Fitting a nanobody to phosphoribosyl-ATP pyrophosphatase

This site on bacterial phosphoribosyl-ATP pyrophosphatase poses a problem of mixed chemistry. Acidic helical surfaces lie alongside basic side chains, a hydrophobic patch and a short loop, and a binder must repay the cost of stripping water from any polar group it covers. All structures and binding effects here are computed, so however plausible, they remain predictions.

Target: MNQDDIITLLYETLQERKNADPKKSYVAGLYKRGTKQIAKKMGEEAVELVIDAMRLDAQPDKKKRRESFTEEAADLMFHLLVLLAHHDVPPEDVFDVLRQRLGVGGLVEKASRSQENPE

Starting nanobody, the initial running best: QVQLQESGGGLVQPGGSLRLSCAASGRIDDDSAMSWFRQAPGKEREFVAVAAWSGIIKFYADSVQGRFTVSRDDAKNTVYLQMNSLKPEDTAVYYCAIRMPGSRRERRYYWGQGTQVTVSS

The predicted pose of the binder on its target:
Amino acid sequence: MNQDDIITLLYETLQERKNADPKKSYVAGLYKRGTKQIAKKMGEEAVELVIDAMRLDAQPDKKKRRESFTEEAADLMFHLLVLLAHHDVPPEDVFDVLRQRLGVGGLVEKASRSQENPE
Amino acid sequence: QVQLQESGGGLVQPGGSLRLSCAASGRIDDDSAMSWFRQAPGKEREFVAVAAWSGIIKFYADSVQGRFTVSRDDAKNTVYLQMNSLKPEDTAVYYCAIRMPGSRRERRYYWGQGTQVTVSS
Repeated sequence: MNQDDIITLLYETLQERKNADPKKSYVAGLYKRGTKQIAKKMGEEAVELVIDAMRLDAQPDKKKRRESFTEEAADLMFHLLVLLAHHDVPPEDVFDVLRQRLGVGGLVEKASRSQENPE
Repeated sequence: QVQLQESGGGLVQPGGSLRLSCAASGRIDDDSAMSWFRQAPGKEREFVAVAAWSGIIKFYADSVQGRFTVSRDDAKNTVYLQMNSLKPEDTAVYYCAIRMPGSRRERRYYWGQGTQVTVSS
């Protein structure tokens, strides 16, 4: 399975889990607890990623540090996707914003100025 | 704590089939990943197949795609690996593994003891 398919597949599975038993599914349990708990989990993963980034800086060649950092980055992305799914925001909408930001030095920046000028 | 027990290994001729089973000692979260790995003598342990999200998501290593099938029976807390068209290169110790869902502090990895598969004339 290629990399583009993973985000789509995961998001679709996360949406399906809205119908799952919260006692049997971790993700369904997160949905039952709601936005505050999902956001708390995502924030915890972000802090853990910062810690792992600092540890990797200190030991950049250590395989265990790279593995830990990568796992935590994946955990952050996973819980971000749960939060997006909870609010029915497709990942493509996020990617569209990022694509616009990448074009700031060219045609996208020019189009943005045109939108700011109209009253 | 979850304990894993593999079974179904053995000696088989090339072209033959085997079905491996891995039974877990307790209830496994539907969002867990239940995986098969293998290790041939003198080689690193390598991924074979995974059944995640109650079996909705399945992935296979390129070397076994189309020949091996992973499945789950959640009522029995068991994952299976159906191995068809076996080749000598499939000879290895096969390990079952479970990755529980959750954040890093909540996750647990569990490994079985392994079952030997030998493909030889």

Numbering is sequential along each chain, with no antibody scheme. Residues belong to the binder unless marked as the target's.

1. F59 in CDR2 grazes target M1 and L9. After F59->L, how well does this binder bind? Prediction: probably about as well as before, so F59 stays. Leucine only brushes target I6, suggesting that one marginal hydrophobic contact replaces another.

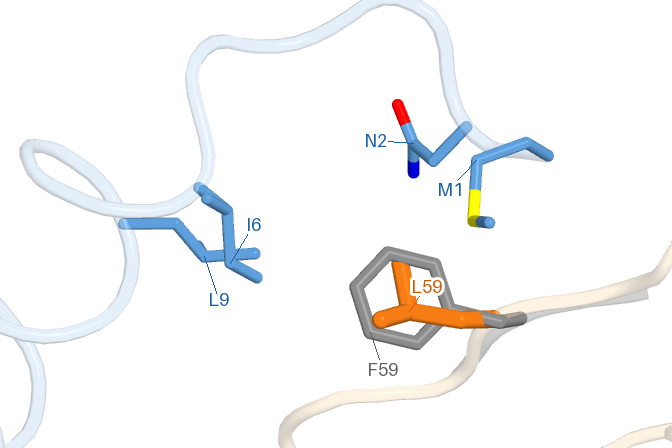
F59->L near target M1, I6 and L9, with the old side chain gray, the new one orange and target residues blue. Each close-up shows one of several predicted models, with close polar atoms joined by dashes; only those that persist from model to model count as bonds in the text.

2. W53 in CDR2 packs against target T13, L14, R17, V27 and F78, while R105 in CDR3 skims target E48. Is W53->S + R105->G an improvement or a regression? Prediction: neither; it performs on par and is not kept. Serine just reaches target T13 and R17, and glycine makes no lasting contact. Tryptophan's broad packing seems dispensable, though the second edit could mask a cost.

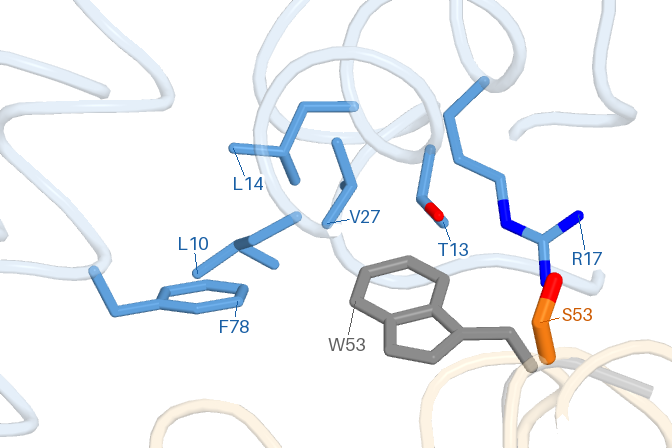
W53->S with target T13, L14, R17, V27 and F78.

3. D31 in CDR1 forms a salt bridge with target R17 and hydrogen-bonds to target S25 and the backbone of target Y26 and V27. Y109 in CDR3 hydrogen-bonds to target E71. True or false: D31->Q + Y109->R would boost affinity. Prediction: false; affinity drops sharply. No reliable pose emerges. Losing aspartate's charged network is a plausible cause, but either edit could be responsible.

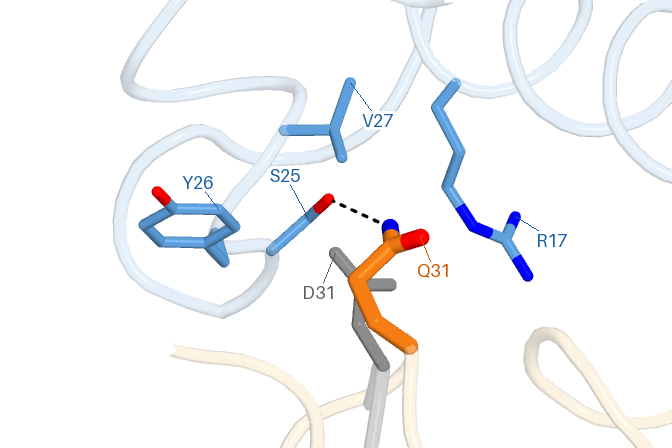
D31->Q with target R17, S25, Y26 and V27.

4. R104 in CDR3 forms salt bridges with target D52 and E72 and hydrogen-bonds to target S68. Is R104->S beneficial, detrimental or neutral? Prediction: beneficial, and it becomes the running best. Serine hydrogen-bonds to target E72, and D31 gains packing against target V27. A small polar group may fit this acidic surface more easily than a long cation.

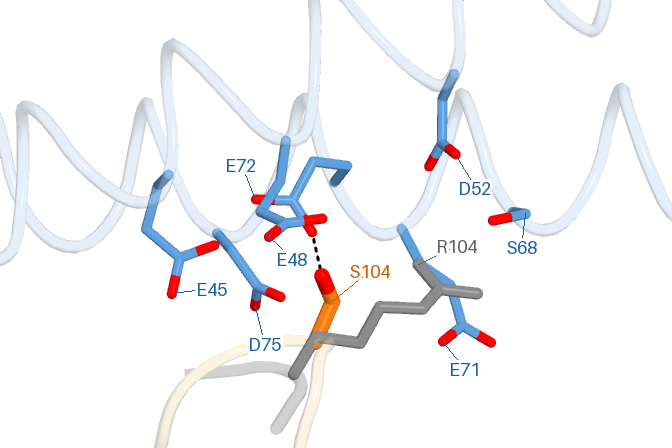
R104->S with target D52, S68 and E72.

5. D29 in CDR1 rests against target S25 and Y26, hydrogen-bonding to the latter's backbone, and S104 bonds to target E72. Would D29->E + S104->K bind more weakly than the running best, or more strongly? Prediction: much more weakly, most likely. The model finds no convincing complex. Both side chains lengthen, and either might disrupt a close fit.

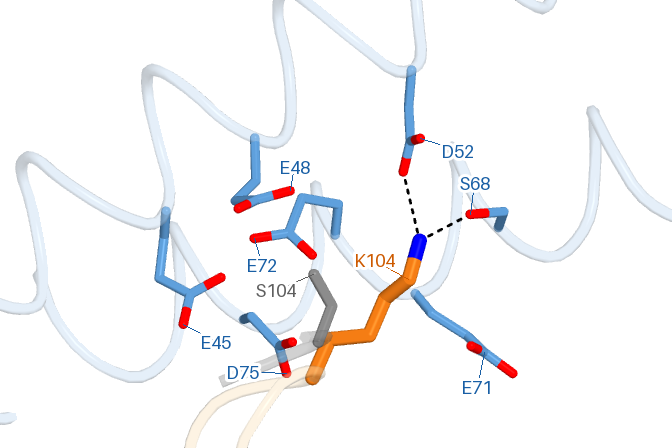
S104->K with target D52, S68 and E72.

6. In CDR3, P101 lies against target Y26, and S103 grazes target K41 and E45. What happens to binding with P101->R + S103->T? Prediction: it gets far weaker. The pose becomes uncertain. Replacing proline could loosen the loop and its contact with the aromatic ring, although threonine's share is unknown.

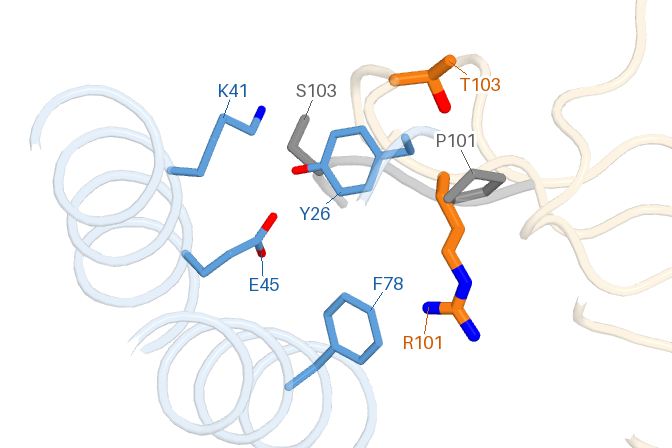
P101->R + S103->T with target Y26, K41 and E45.

7. D31 links target R17 to the target's S25–V27 stretch. After D31->E, how well does this binder bind? Prediction: probably far less well. No dependable pose is found. The charge is unchanged, so the extra methylene probably spoils the carboxylate's placement.

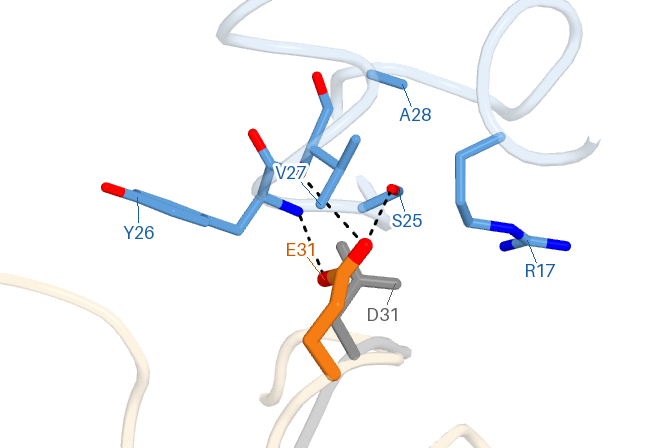
D31->E with target R17, S25, Y26 and V27.

8. D31 holds that same network, while R108 in CDR3 has no persistent partner. Is D31->L + R108->L an improvement or a regression? Prediction: a large regression. The binder has no trustworthy placement. Leucine is near aspartate's size but cannot accept hydrogen bonds, a likely liability even though the edits are not separated.

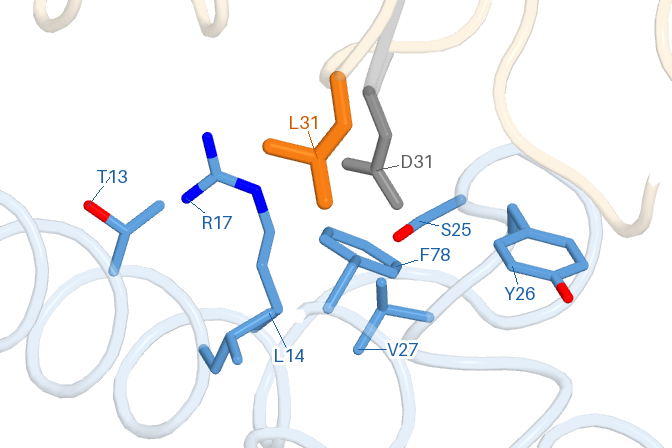
D31->L with target R17, S25, Y26 and V27.

9. R99 in CDR3 forms a salt bridge with target D75. True or false: R99->P would raise affinity. Prediction: false; affinity falls steeply. No credible pose results. Proline removes the positive charge and restricts the backbone at the loop's base, and either effect may matter.

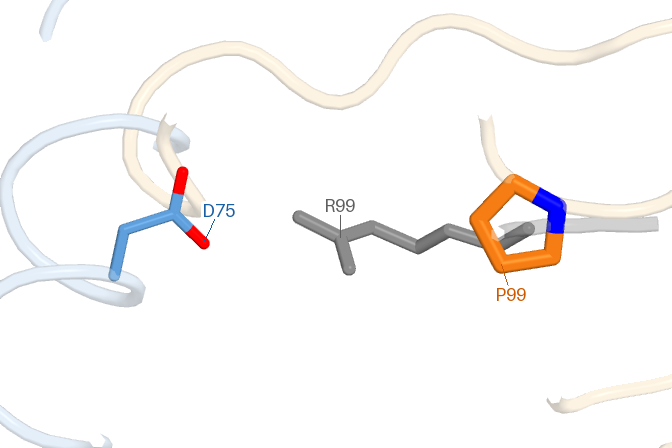
R99->P, laid onto the earlier design's pose, with target D75.

10. S54 in CDR2 lightly touches target R17. Which label fits S54->Y: beneficial, detrimental or neutral? Prediction: strongly detrimental. The model cannot settle on a complex, perhaps because a bulky ring has too little room beside that arginine.

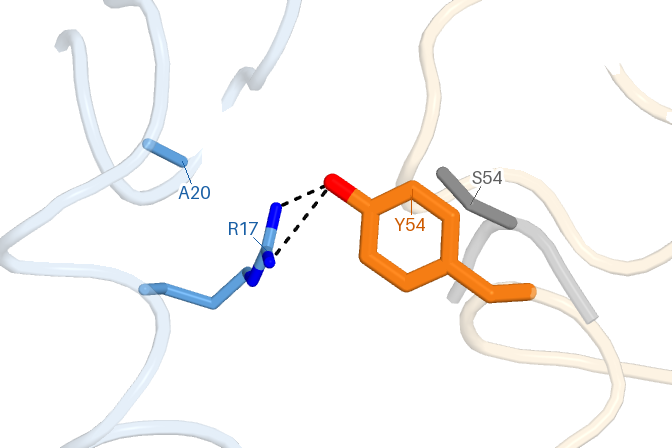
S54->Y with target R17 and A20.

11. S54 and I56, both in CDR2, only skim target R17. Would S54->D + I56->R bind more weakly or more strongly? Prediction: more strongly, most likely, and both edits carry forward. D54 forms a salt bridge with target R17, and R56 with target E16. Matching these adjacent opposite charges plausibly outweighs R56's closeness to target R17, though neither edit can be credited alone.

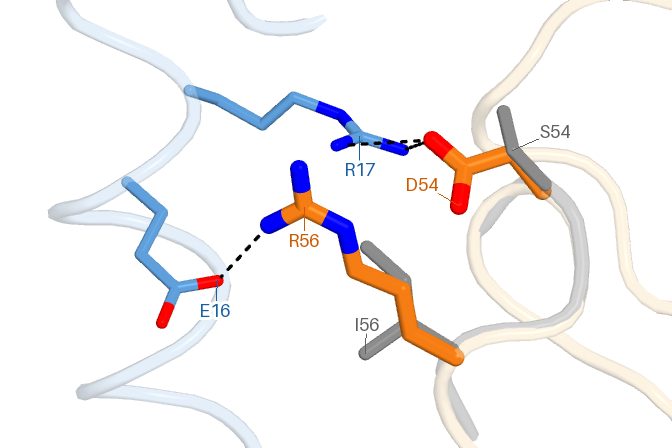
S54->D + I56->R with target E16 and R17.

12. Y109 has no stable target contact in the running best. What happens to binding with Y109->E? Prediction: it is roughly unchanged, so tyrosine remains. Glutamate finds no partner either, which suggests the position contributes little here.

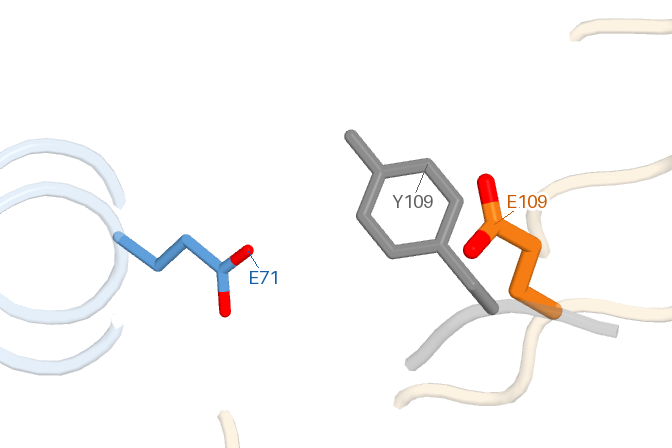
Y109->E near target E71.

13. G102 in CDR3 brushes target Y26. After G102->D, how well does this binder bind? Prediction: probably about as well, and glycine is retained. Aspartate packs against target Y26 and forms a salt bridge with target K41. Desolvation, or lost contacts such as R105's with target E48, may cancel the gain.

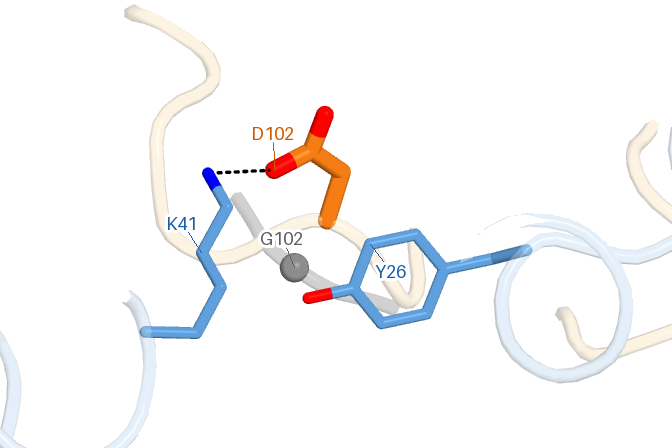
G102->D with target Y26 and K41.

14. W53 now contacts target L10, T13, R17, V27 and F78. Is W53->Y an improvement or a regression? Prediction: an improvement, giving a new running best. Tyrosine keeps only target L10, T13 and R17, and D54 loses its salt bridge. However, R56 gains packing against target E16, and E106 pairs with target K41. The smaller ring may let the loops settle differently.

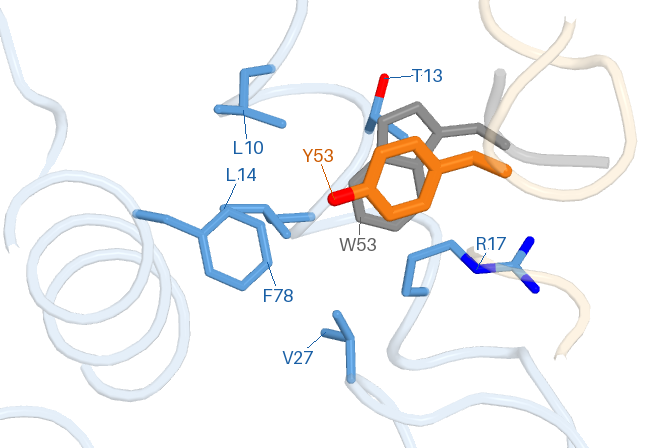
W53->Y with target L10, T13, R17, V27 and F78.

15. Y53 leans on target L10, T13 and R17. True or false: Y53->R would boost affinity. Prediction: false; affinity goes down a long way. Arginine only grazes target R17, and R56 loses its packing against target E16. Since serine was tolerated in round 2, charge repulsion seems a likelier cause than lost packing alone.

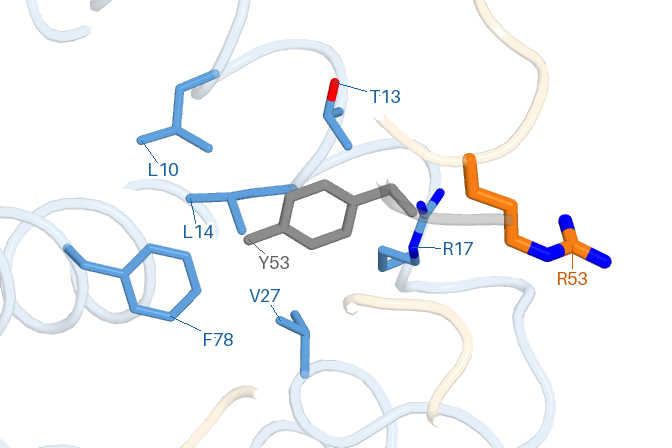
Y53->R with target L10, T13 and R17.

16. In CDR2, K58 has no regular partner, and F59 packs against target M1, I6 and L9. Is K58->L + F59->N beneficial, detrimental or neutral? Prediction: beneficial, and both edits join the running best. Neither new residue holds a target contact, and S104 and E106 lose their polar links. The contacts do not explain this gain.

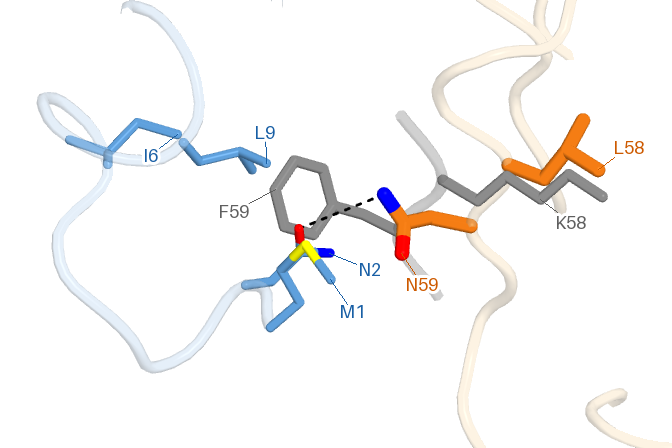
K58->L + F59->N near target M1, I6 and L9.

17. D29 sits against target S25 and Y26 and bonds to the latter's backbone. Would D29->V bind more weakly or more strongly? Prediction: far more weakly, most likely. Valine merely brushes target K24, and R27 loses its hydrogen bond to that residue's backbone. The target loop apparently needs a well-placed acceptor here.

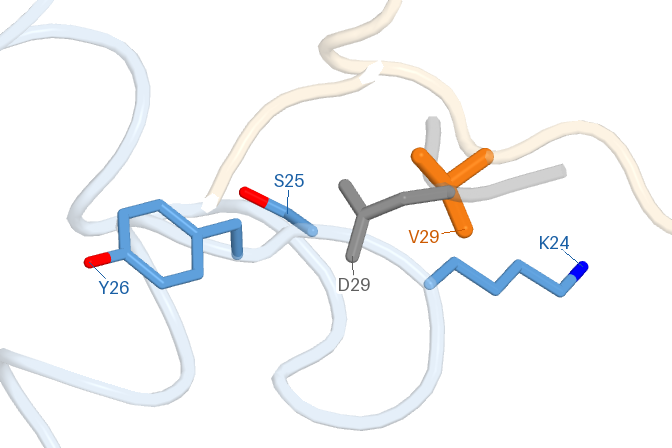
D29->V with target K24, S25 and Y26.

18. Y53 packs against target T13 and R17, and G102's backbone hydrogen-bonds to target K41. What happens to binding with Y53->H + G102->Q? Prediction: it gets much weaker. Histidine adds hydrogen bonds to target E16 and R17, while glutamine rests on target Y26 without the backbone bond. That loss, or R56's lost packing against target E16, may matter, but neither edit is isolated.

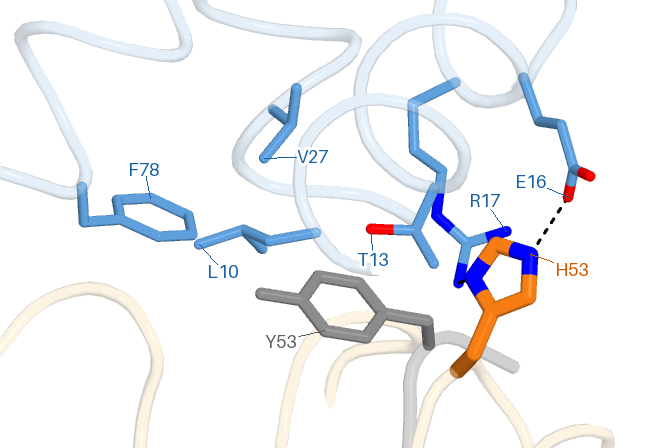
Y53->H with target T13, E16 and R17.

19. D31 still ties target R17 to the target's S25–V27 stretch, now with CDR2 remodelled. After D31->E, how well does this binder bind? Prediction: probably far less well. Glutamate keeps the hydrogen bonds but loses the salt bridge, which D30 picks up. R27 and D29 lose their bonds to the target backbone, suggesting that the extra length displaces CDR1.

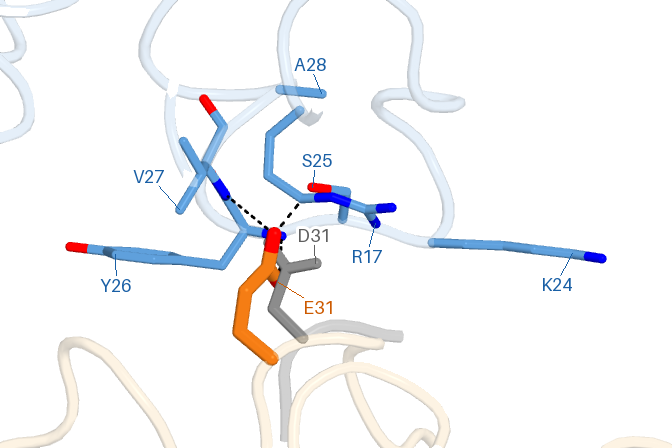
D31->E with target R17, K24, S25, Y26 and V27.

The overall best is the round 16 design, carrying W53->Y + S54->D + I56->R + K58->L + F59->N + R104->S. It has a confidently modelled interface and is predicted to bind far better than the start.

Final sequence: QVQLQESGGGLVQPGGSLRLSCAASGRIDDDSAMSWFRQAPGKEREFVAVAAYDGRILNYADSVQGRFTVSRDDAKNTVYLQMNSLKPEDTAVYYCAIRMPGSSRERRYYWGQGTQVTVSS

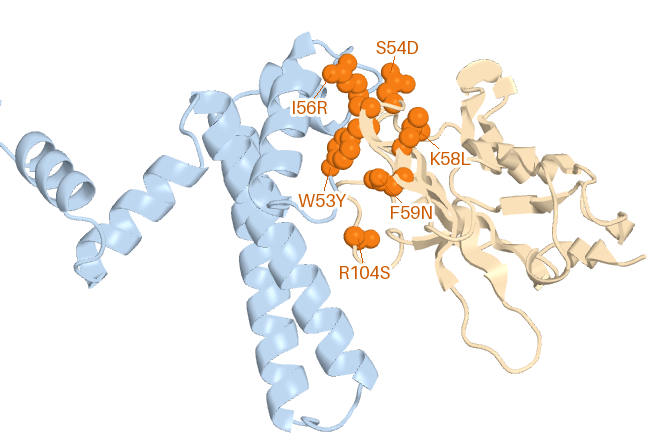
The final complex, with the target pale blue, the binder pale orange and side chains that differ from the start as orange spheres.

The predictions favor a precisely fitted CDR1, with D29 and D31 bonding to the target loop's backbone and D31 also pairing with target R17. In CDR2 they favor tyrosine at 53 against target T13 and R17, and D54 together with R56, which pairs with target E16. Hydrophobic contact at 59 appears optional.

In CDR3 they favor serine over arginine at 104 and support keeping R99 and, less certainly, P101 against target Y26. In the final model, R99, R105 and R108 meet the acidic target residues E48, D52, E71, E72 and D75, though only R99 is tested alone. The predictions argue against lengthening D31, removing the carboxylate at 29 or 31, arginine at 53, a bulky ring at 54 and proline at 99. Extra salt bridges or hydrogen bonds do not by themselves ensure better predicted binding.